The surface this binder covers is mostly the face of a β-sheet, where an aromatic ring sits among small and polar side chains, with loops and part of a helix around the rim. It belongs to a DUF4286 domain-containing protein from Bacteroidota, and the binder is a 93-residue miniprotein.

Target sequence: MILYNVTVNVDKDAETEWLNWMRETHIPDVLATGMFLENKLYRILHDSEDGSINYSVQYFAENMDKLNEYMQVHSKKLQQDVQIKFQDRVVSFRTLLQAVE

Starting binder: ERRVRGSGEVDLPDGDEMATFVARYTVTIEDDGTQRIVAVLTAPRRTVRVRGYARPGGPIVIEDANFPPRHAARYRRTVRLMQIRAFQLAAMQ

In silico complex, binder last:
């Protein structure tokens, strides 16, 4: 199982708008691609000095083939949706993790 | 002294376009809690190197970087985010 983790820093004055949009539109759109089994959303318990808030948005893919298909076919549009709506009010950093047995 | 290494991707402005950078970074956590980051961000037309630190409760201070001037604030914010991610991973262990 592959964890596609998106770490997000969001401006304080955009946080409620971002959370509502994430829950109601963006996360459902990502899951609707069929490339991920589930999503988890966490607030990172690390206070930023400027009042901005950090989140971990996690998507779990069955294997690298599903993740690669997402990255090749779907991710550009979905990342553009975030850029269009939030511009510089949101920045993110993406990492891939694999469960170790 | 604890050390965390990682990699990931970030979209950052490169001139008038957004580009995907591959980021590789090392965060060192000093005995007093100061977090030091050294990072290299690579895209087809640009390589960015950065060194900086943040004291506990304090802002990131950039010691050396070749950020594009028009977008320096967004690059700084992204480097801070990578540093926070590294700290999160260290706390989970």
């Amino acid at each position: 199982m592959i964890l596609y983790n998106v770490t997000v820093n969001v401006d304080k004055d955009a946080e409620t708008e971002w959370l509502n949009w994430m829950r109601e539109t963006h996360i459902p759109d990502v899951l609707a691609t069929g490339m991920f089994l589930e999503n988890k959303l966490y607030r990172i318990l690390h206070d930023s000095e400027d009042g901005s808030i950090n989140y971990s948005v996690q998507y779990f893919a069955e294997n690298m083939d599903k993740l690669n298909e997402y990255m090749q076919v779907h991710s550009k549009k979905l990342q553009q949706d975030v850029q269009i709506k939030f511009q510089d009010r949101v920045v993110s950093f993406r990492t891939l993790l694999q469960a170790v047995e | 002294e604890r050390r965390v290494r990682g990699s990931g991707e970030v979209d950052l402005p490169d001139g008038d376009e957004m580009a995907t950078f591959v980021a590789r970074y090392t965060v060192t956590i000093e005995d007093d809690g100061t977090q030091r980051i050294v990072a290299v961000l690579t895209a087809p037309r640009r390589t960015v190197r950065v060194r900086g630190y943040a004291r506990p409760g304090g802002p990131i201070v950039i010691e050396d970087a070749n950020f594009p001037p028009r977008h320096a604030a967004r690059y700084r914010r992204t480097v801070r985010l990578m540093q926070i991610r590294a700290f999160q991973l260290a706390a989970m262990q």

All structures here, and every call on whether a change helps or hurts binding, come from computation and have not been checked by experiment.

The starting binder relies mainly on a strand and a helix. On the strand, Glu9 makes a backbone hydrogen bond with target Arg94, and both Glu9 and Asp11 form salt bridges with that arginine. Binder Val10, Tyr25, Leu81 and Met82 gather around target Phe93. From the helix, Arg77 hydrogen-bonds to target Asn9 and the backbone of Asp88 and Arg89, and pairs with the target's own Asp11. Each design below is built from the current lead and compared with it, beginning with this sequence.

Leu81→Val + Ile84→Leu, both in the binder's helix, scores far above the starting design. Leu81 spreads across target residues 7 to 9 and 91 to 93, whereas the shorter valine rests on Thr7 and Asn9. Leu84 keeps the contact with target His46 and adds Asn54. Nearby, binder Ile60 meets His46 and Arg85 meets Phe93, while binder Tyr25, Arg80 and Gln88 lose contacts. The helix may sit better with less bulk beneath it, though neither change can be credited alone. This becomes the current lead.

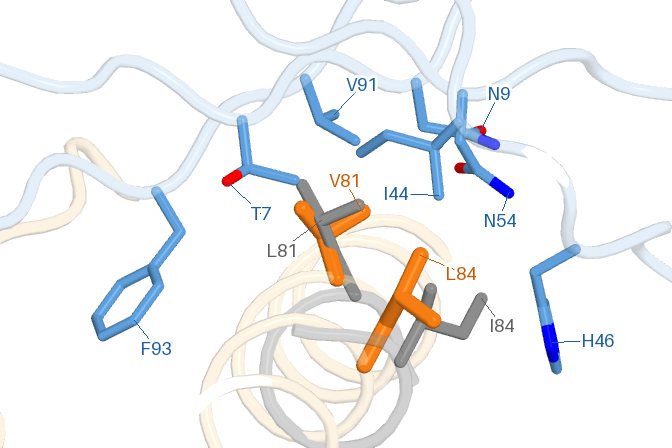
Leu81→Val + Ile84→Leu, with old side chains in gray, new ones in orange and target residues, including Thr7, Asn9, His46 and Asn54, in blue. Dashes in these pictures mark polar contacts in a single prediction; the text goes by what most predictions agree on, which may be fewer bonds.

Glu9→Leu + Arg85→Asn is predicted to diminish binding. On the strand, leucine keeps the backbone hydrogen bond to target Arg94 but has no charge for the salt bridge. On the helix, Arg85 lies across target Asn5, Thr7 and Phe93; asparagine hydrogen-bonds to Thr7 and still touches Phe93, but gives up Asn5. Either loss could account for the drop.

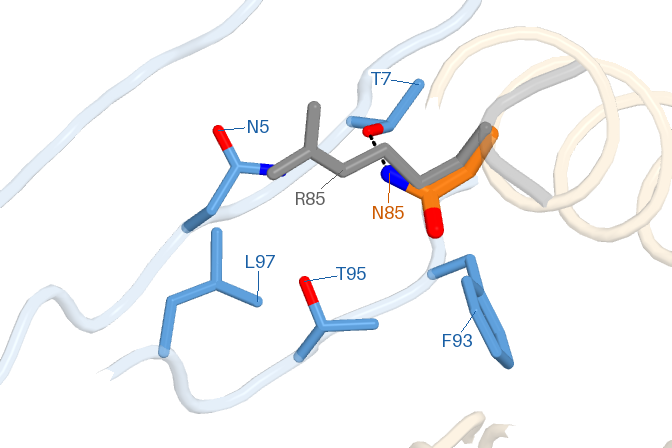
Arg85→Asn beside target Asn5, Thr7 and Phe93.

Gly8→Glu scores far below the current lead. This strand glycine only grazes target Phe93, Arg94 and Thr95, and with glutamate in its place the binder cannot be positioned reliably. There are no new contacts to interpret, but a plausible reading is that the strands run too close here to admit a long, charged side chain.

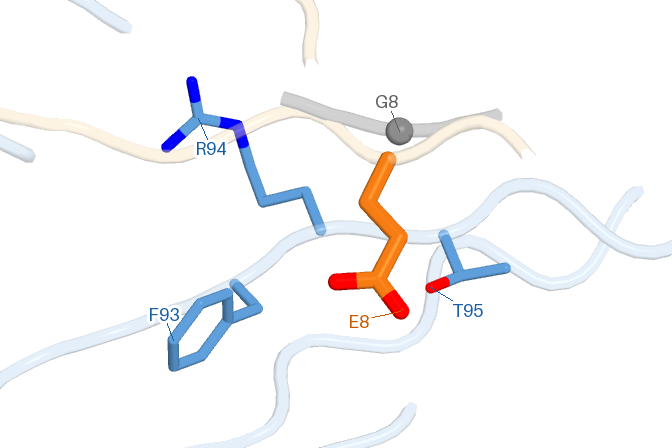
Gly8→Glu with target Phe93, Arg94 and Thr95.

In a binder loop, Ile60→Leu is predicted to be highly damaging. Isoleucine leans against target His46, while leucine leaves it and merely brushes Glu49. Binder Tyr25 and Arg80 regain their starting contacts without rescuing the design. Since the two side chains are isomers, the placement of the branch seems to matter more than overall hydrophobicity.

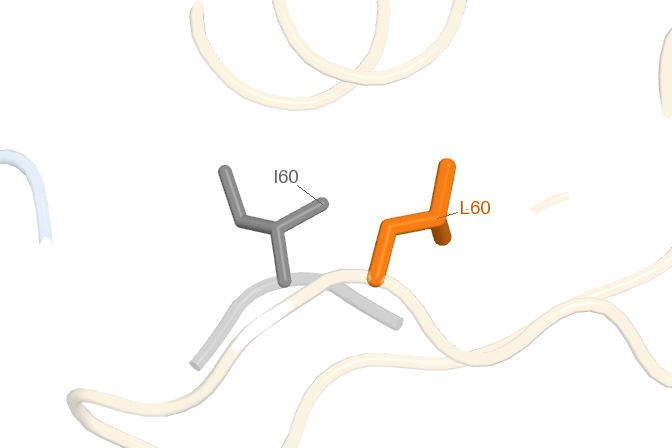
Ile60→Leu, with the old binder overlaid on the new pose and no target residue near enough to draw.

The helix pair Thr78→Ser + Val81→Met scores far below the current lead. Position 78 is at the fringe of target Val91 with either residue. Methionine reaches beyond valine's footprint to target Val8, Val91, Ser92 and Phe93, just as the original leucine does. That resemblance suggests a long side chain here props the helix away from its best seat, although the serine may share the blame.

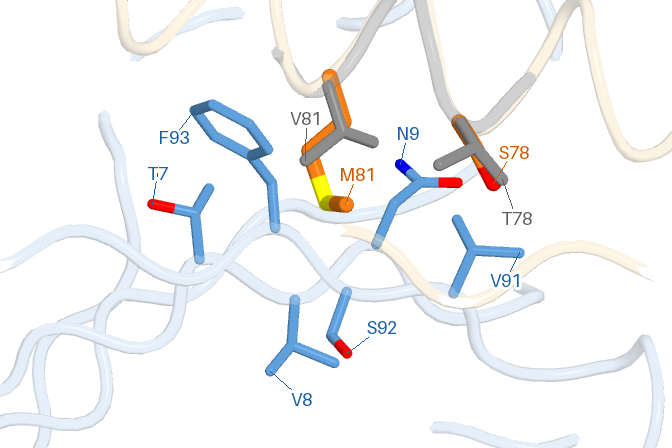
Thr78→Ser + Val81→Met over target Thr7 to Asn9 and Val91 to Phe93.

Leu84→Pro + Arg85→Lys is predicted to diminish binding sharply. Neither new residue holds a stable contact, so this turn of the helix lets go of target His46, Asn54, Asn5, Thr7 and Phe93. Binder Ile60 also slips off His46. Proline lacks the backbone NH that a helix uses for hydrogen bonding and is the likelier culprit, but its effect cannot be separated from the lysine's.

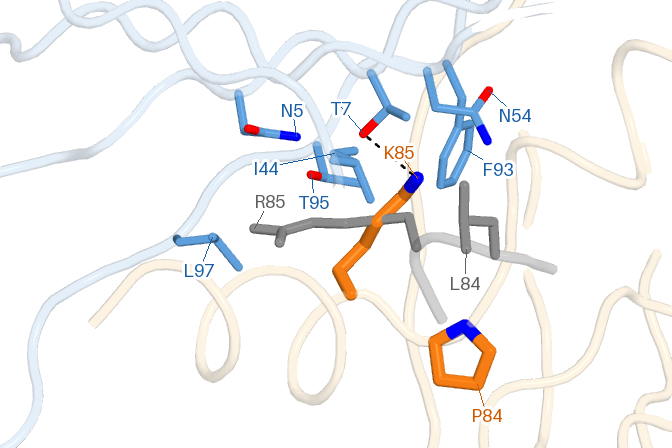
Leu84→Pro + Arg85→Lys near target Asn5, Thr7, Asn54 and Phe93.

With Val81→Gln, the design scores far below the current lead. Glutamine stays against target Asn9 and hydrogen-bonds to the backbone of Val8, but loses valine's contact with Thr7. The new bond probably cannot repay the cost of fitting a longer, polar group between helix and sheet. As a lone change, this is the cleanest evidence that position 81 suits something compact and nonpolar.

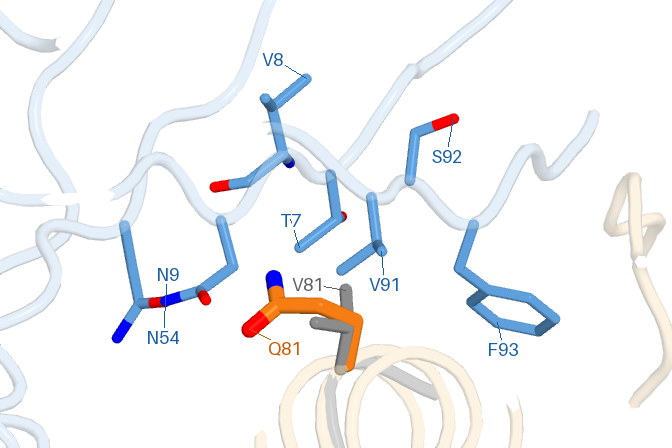
Val81→Gln among target Thr7, Val8, Asn9 and their neighbors.

Reversing a charge on the binder's strand, Asp11→Arg, is predicted to be damaging. The aspartate's salt bridge to target Arg94 gives way to a hydrogen bond with target Gln79, and binder Glu9 loses its own bridge to Arg94 too. A positive charge placed beside that arginine appears to unsettle the whole charged cluster.

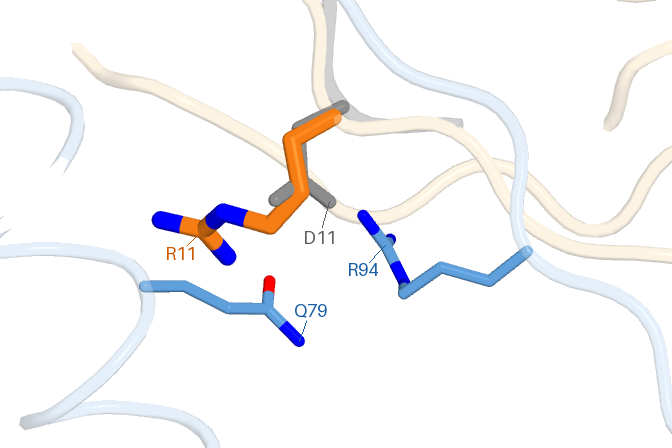
Asp11→Arg with target Gln79 and Arg94.

Arg85→Glu scores below the current lead. Where arginine lies along target Asn5, Thr7 and Phe93, glutamate hydrogen-bonds to Asn5, Thr7 and Thr95 and still touches the ring. The contacts alone do not explain the decline. One possibility is that stripping water from a carboxylate costs more than these neutral partners give back.

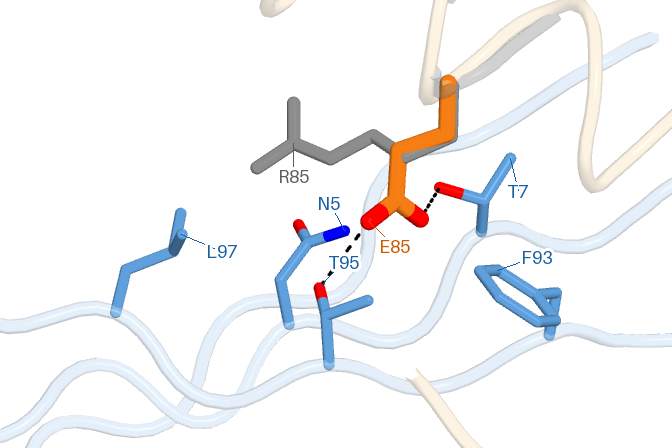
Arg85→Glu facing target Asn5, Thr7, Phe93 and Thr95.

Ala65→Val is predicted to be tolerated, scoring about level with the current lead. Neither residue has a lasting contact with the target from this binder strand, which probably explains the indifference. The change is not carried forward.

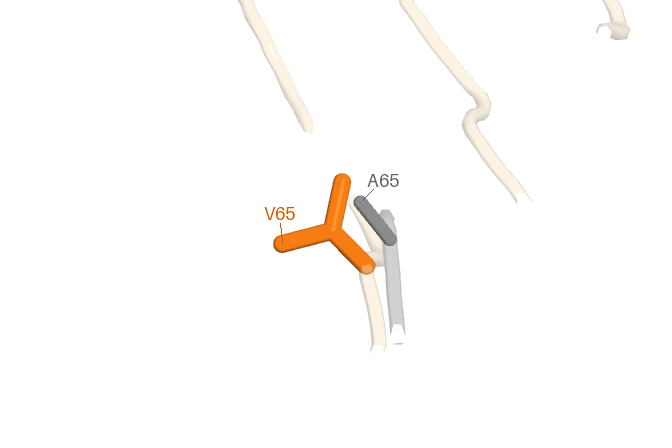
Ala65→Val, with no target residue close enough to show.

For Met82→Trp, the prediction is a large loss of binding. Both side chains reach target Phe93 from the helix, but with tryptophan present, binder Arg85 comes off that ring and Ile60 comes off target His46. A salt bridge gained between binder Arg74 and target Asp88 does not compensate. The rigid indole likely crowds a space that flexible methionine can adapt to.

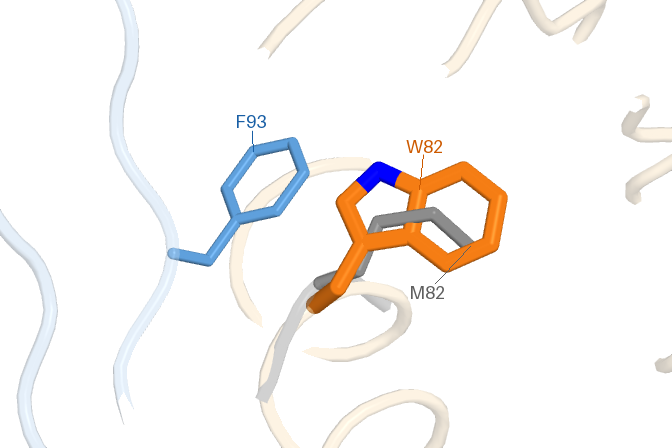
Met82→Trp next to target Phe93.

Glu9→Val scores below the current lead. Valine is comfortable in a strand, keeps the backbone hydrogen bond and rests against target Arg94, but the salt bridge is gone. This echoes the earlier design with leucine here and, with no second change involved, points to the value of the negative charge.

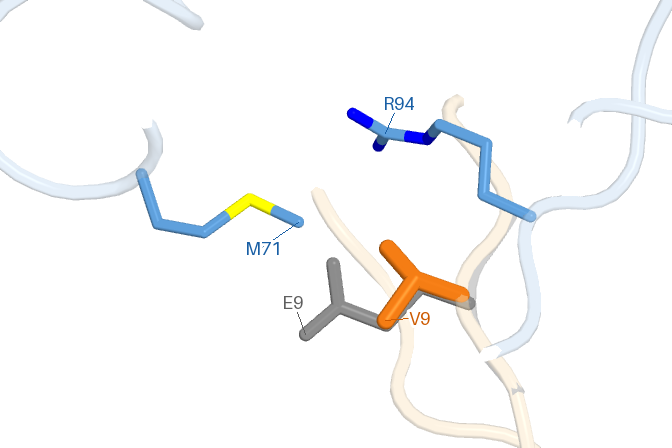
Glu9→Val with target Met71 and Arg94.

Val10→Met is predicted to boost binding. The strand residue touches target Phe93 before and after, and the new contacts appear around it: binder Ala23 joins Phe93, Val81 reaches target Ser92, and Arg85 hydrogen-bonds to target Thr95. The longer, flexible side chain may fill the space beside the ring more fully and let its neighbors settle. This design becomes the current lead.

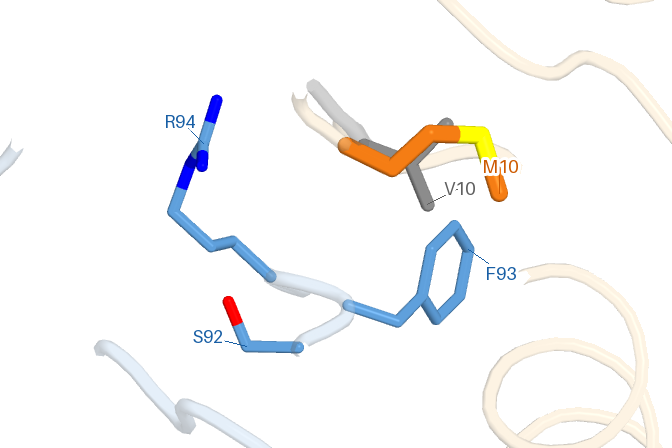
Val10→Met alongside target Ser92, Phe93 and Arg94.

Met10→Phe + Met18→Leu scores below that new lead. Position 10 still touches target Phe93, and position 18, on the binder's second strand, still touches target Gln83, so the contacts offer no explanation. Stiffer side chains may fit less well than the methionines, but either change could be responsible.

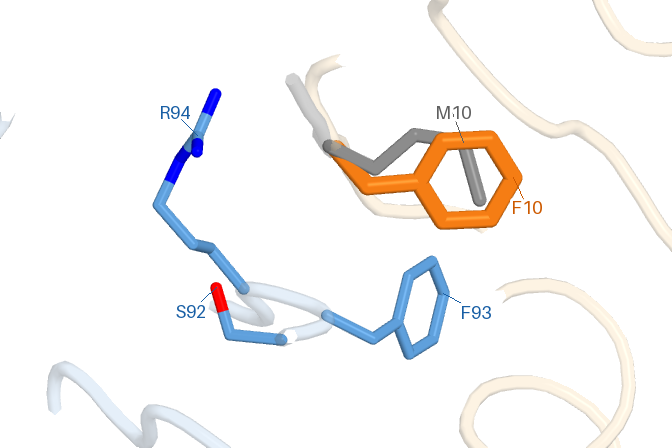
Met10→Phe alongside target Ser92, Phe93 and Arg94.

Glu9→Asp leaves predicted binding about the same. The shorter acid preserves both the backbone hydrogen bond and the salt bridge with target Arg94. Set against valine and leucine, it suggests that charge matters more here than length. The current lead keeps its glutamate.

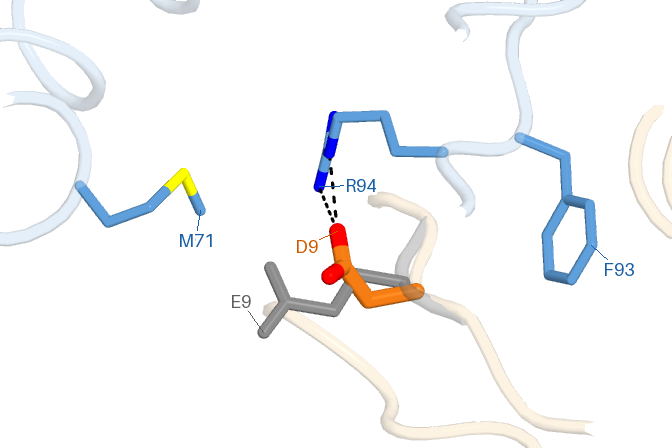
Glu9→Asp near target Met71, Phe93 and Arg94.

Arg80→Tyr scores roughly even with the current lead. The arginine has no consistent partner on the target in this lead, while tyrosine reaches from the helix to hydrogen-bond with target His46 and Ser48. Binder Tyr25 also returns to Phe93. Hydrogen bonds at the rim may do little more than replace those made with water, and the change is not kept.

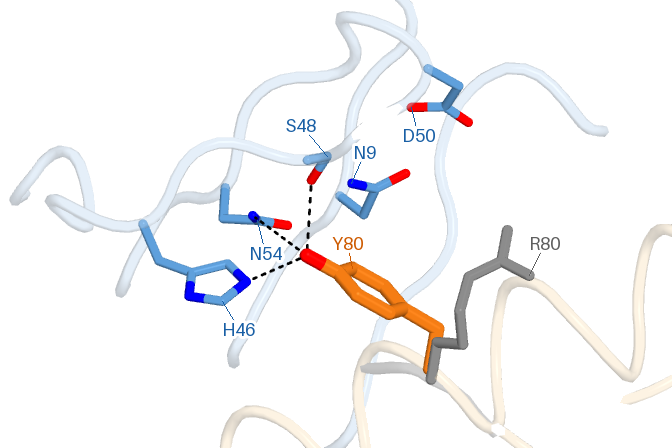
Arg80→Tyr near target His46, Ser48, Asp50 and Asn54.

The best design of the series carries Val10→Met + Leu81→Val + Ile84→Leu. It scores far above the starting binder, and its interface is modelled with confidence.

Final binder: ERRVRGSGEMDLPDGDEMATFVARYTVTIEDDGTQRIVAVLTAPRRTVRVRGYARPGGPIVIEDANFPPRHAARYRRTVRVMQLRAFQLAAMQ

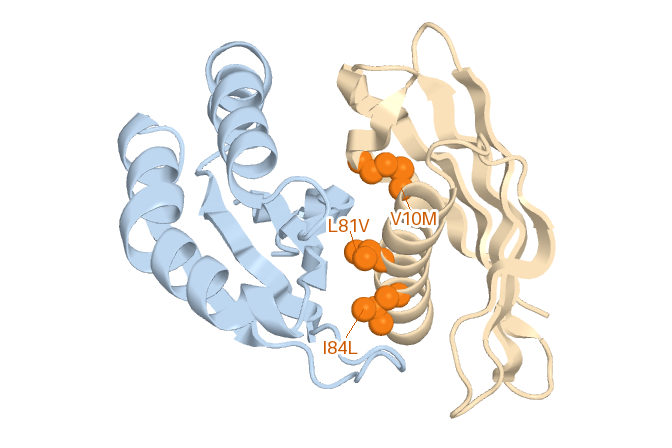
The whole final complex, with the target in pale blue, the binder in pale orange and side chains that differ from the start as orange spheres.

For this target, the predictions favor a binder strand that pairs with the backbone of target Arg94 and offers acids to its side chain: glutamate or aspartate at position 9 and aspartate at 11, with glycine kept at 8. Around target Phe93 they favor long, flexible side chains, namely binder Met10, Met82 and Arg85. The helix does best with a compact valine at 81 over target Thr7 and Asn9, while Leu84 and the loop's Ile60 cover target His46. Binder Arg77 keeps its polar network from start to finish, though no design tests its contribution.

The predictions argue against a long or polar residue at binder position 81, tryptophan at 82, leucine at 60, an acid at 8 or 85, the loss of either negative charge facing target Arg94, and probably proline within the helix. Positions 65 and 80 show some latitude. Throughout, modelled binding seems to follow close fit and matched charge more than added hydrogen bonds.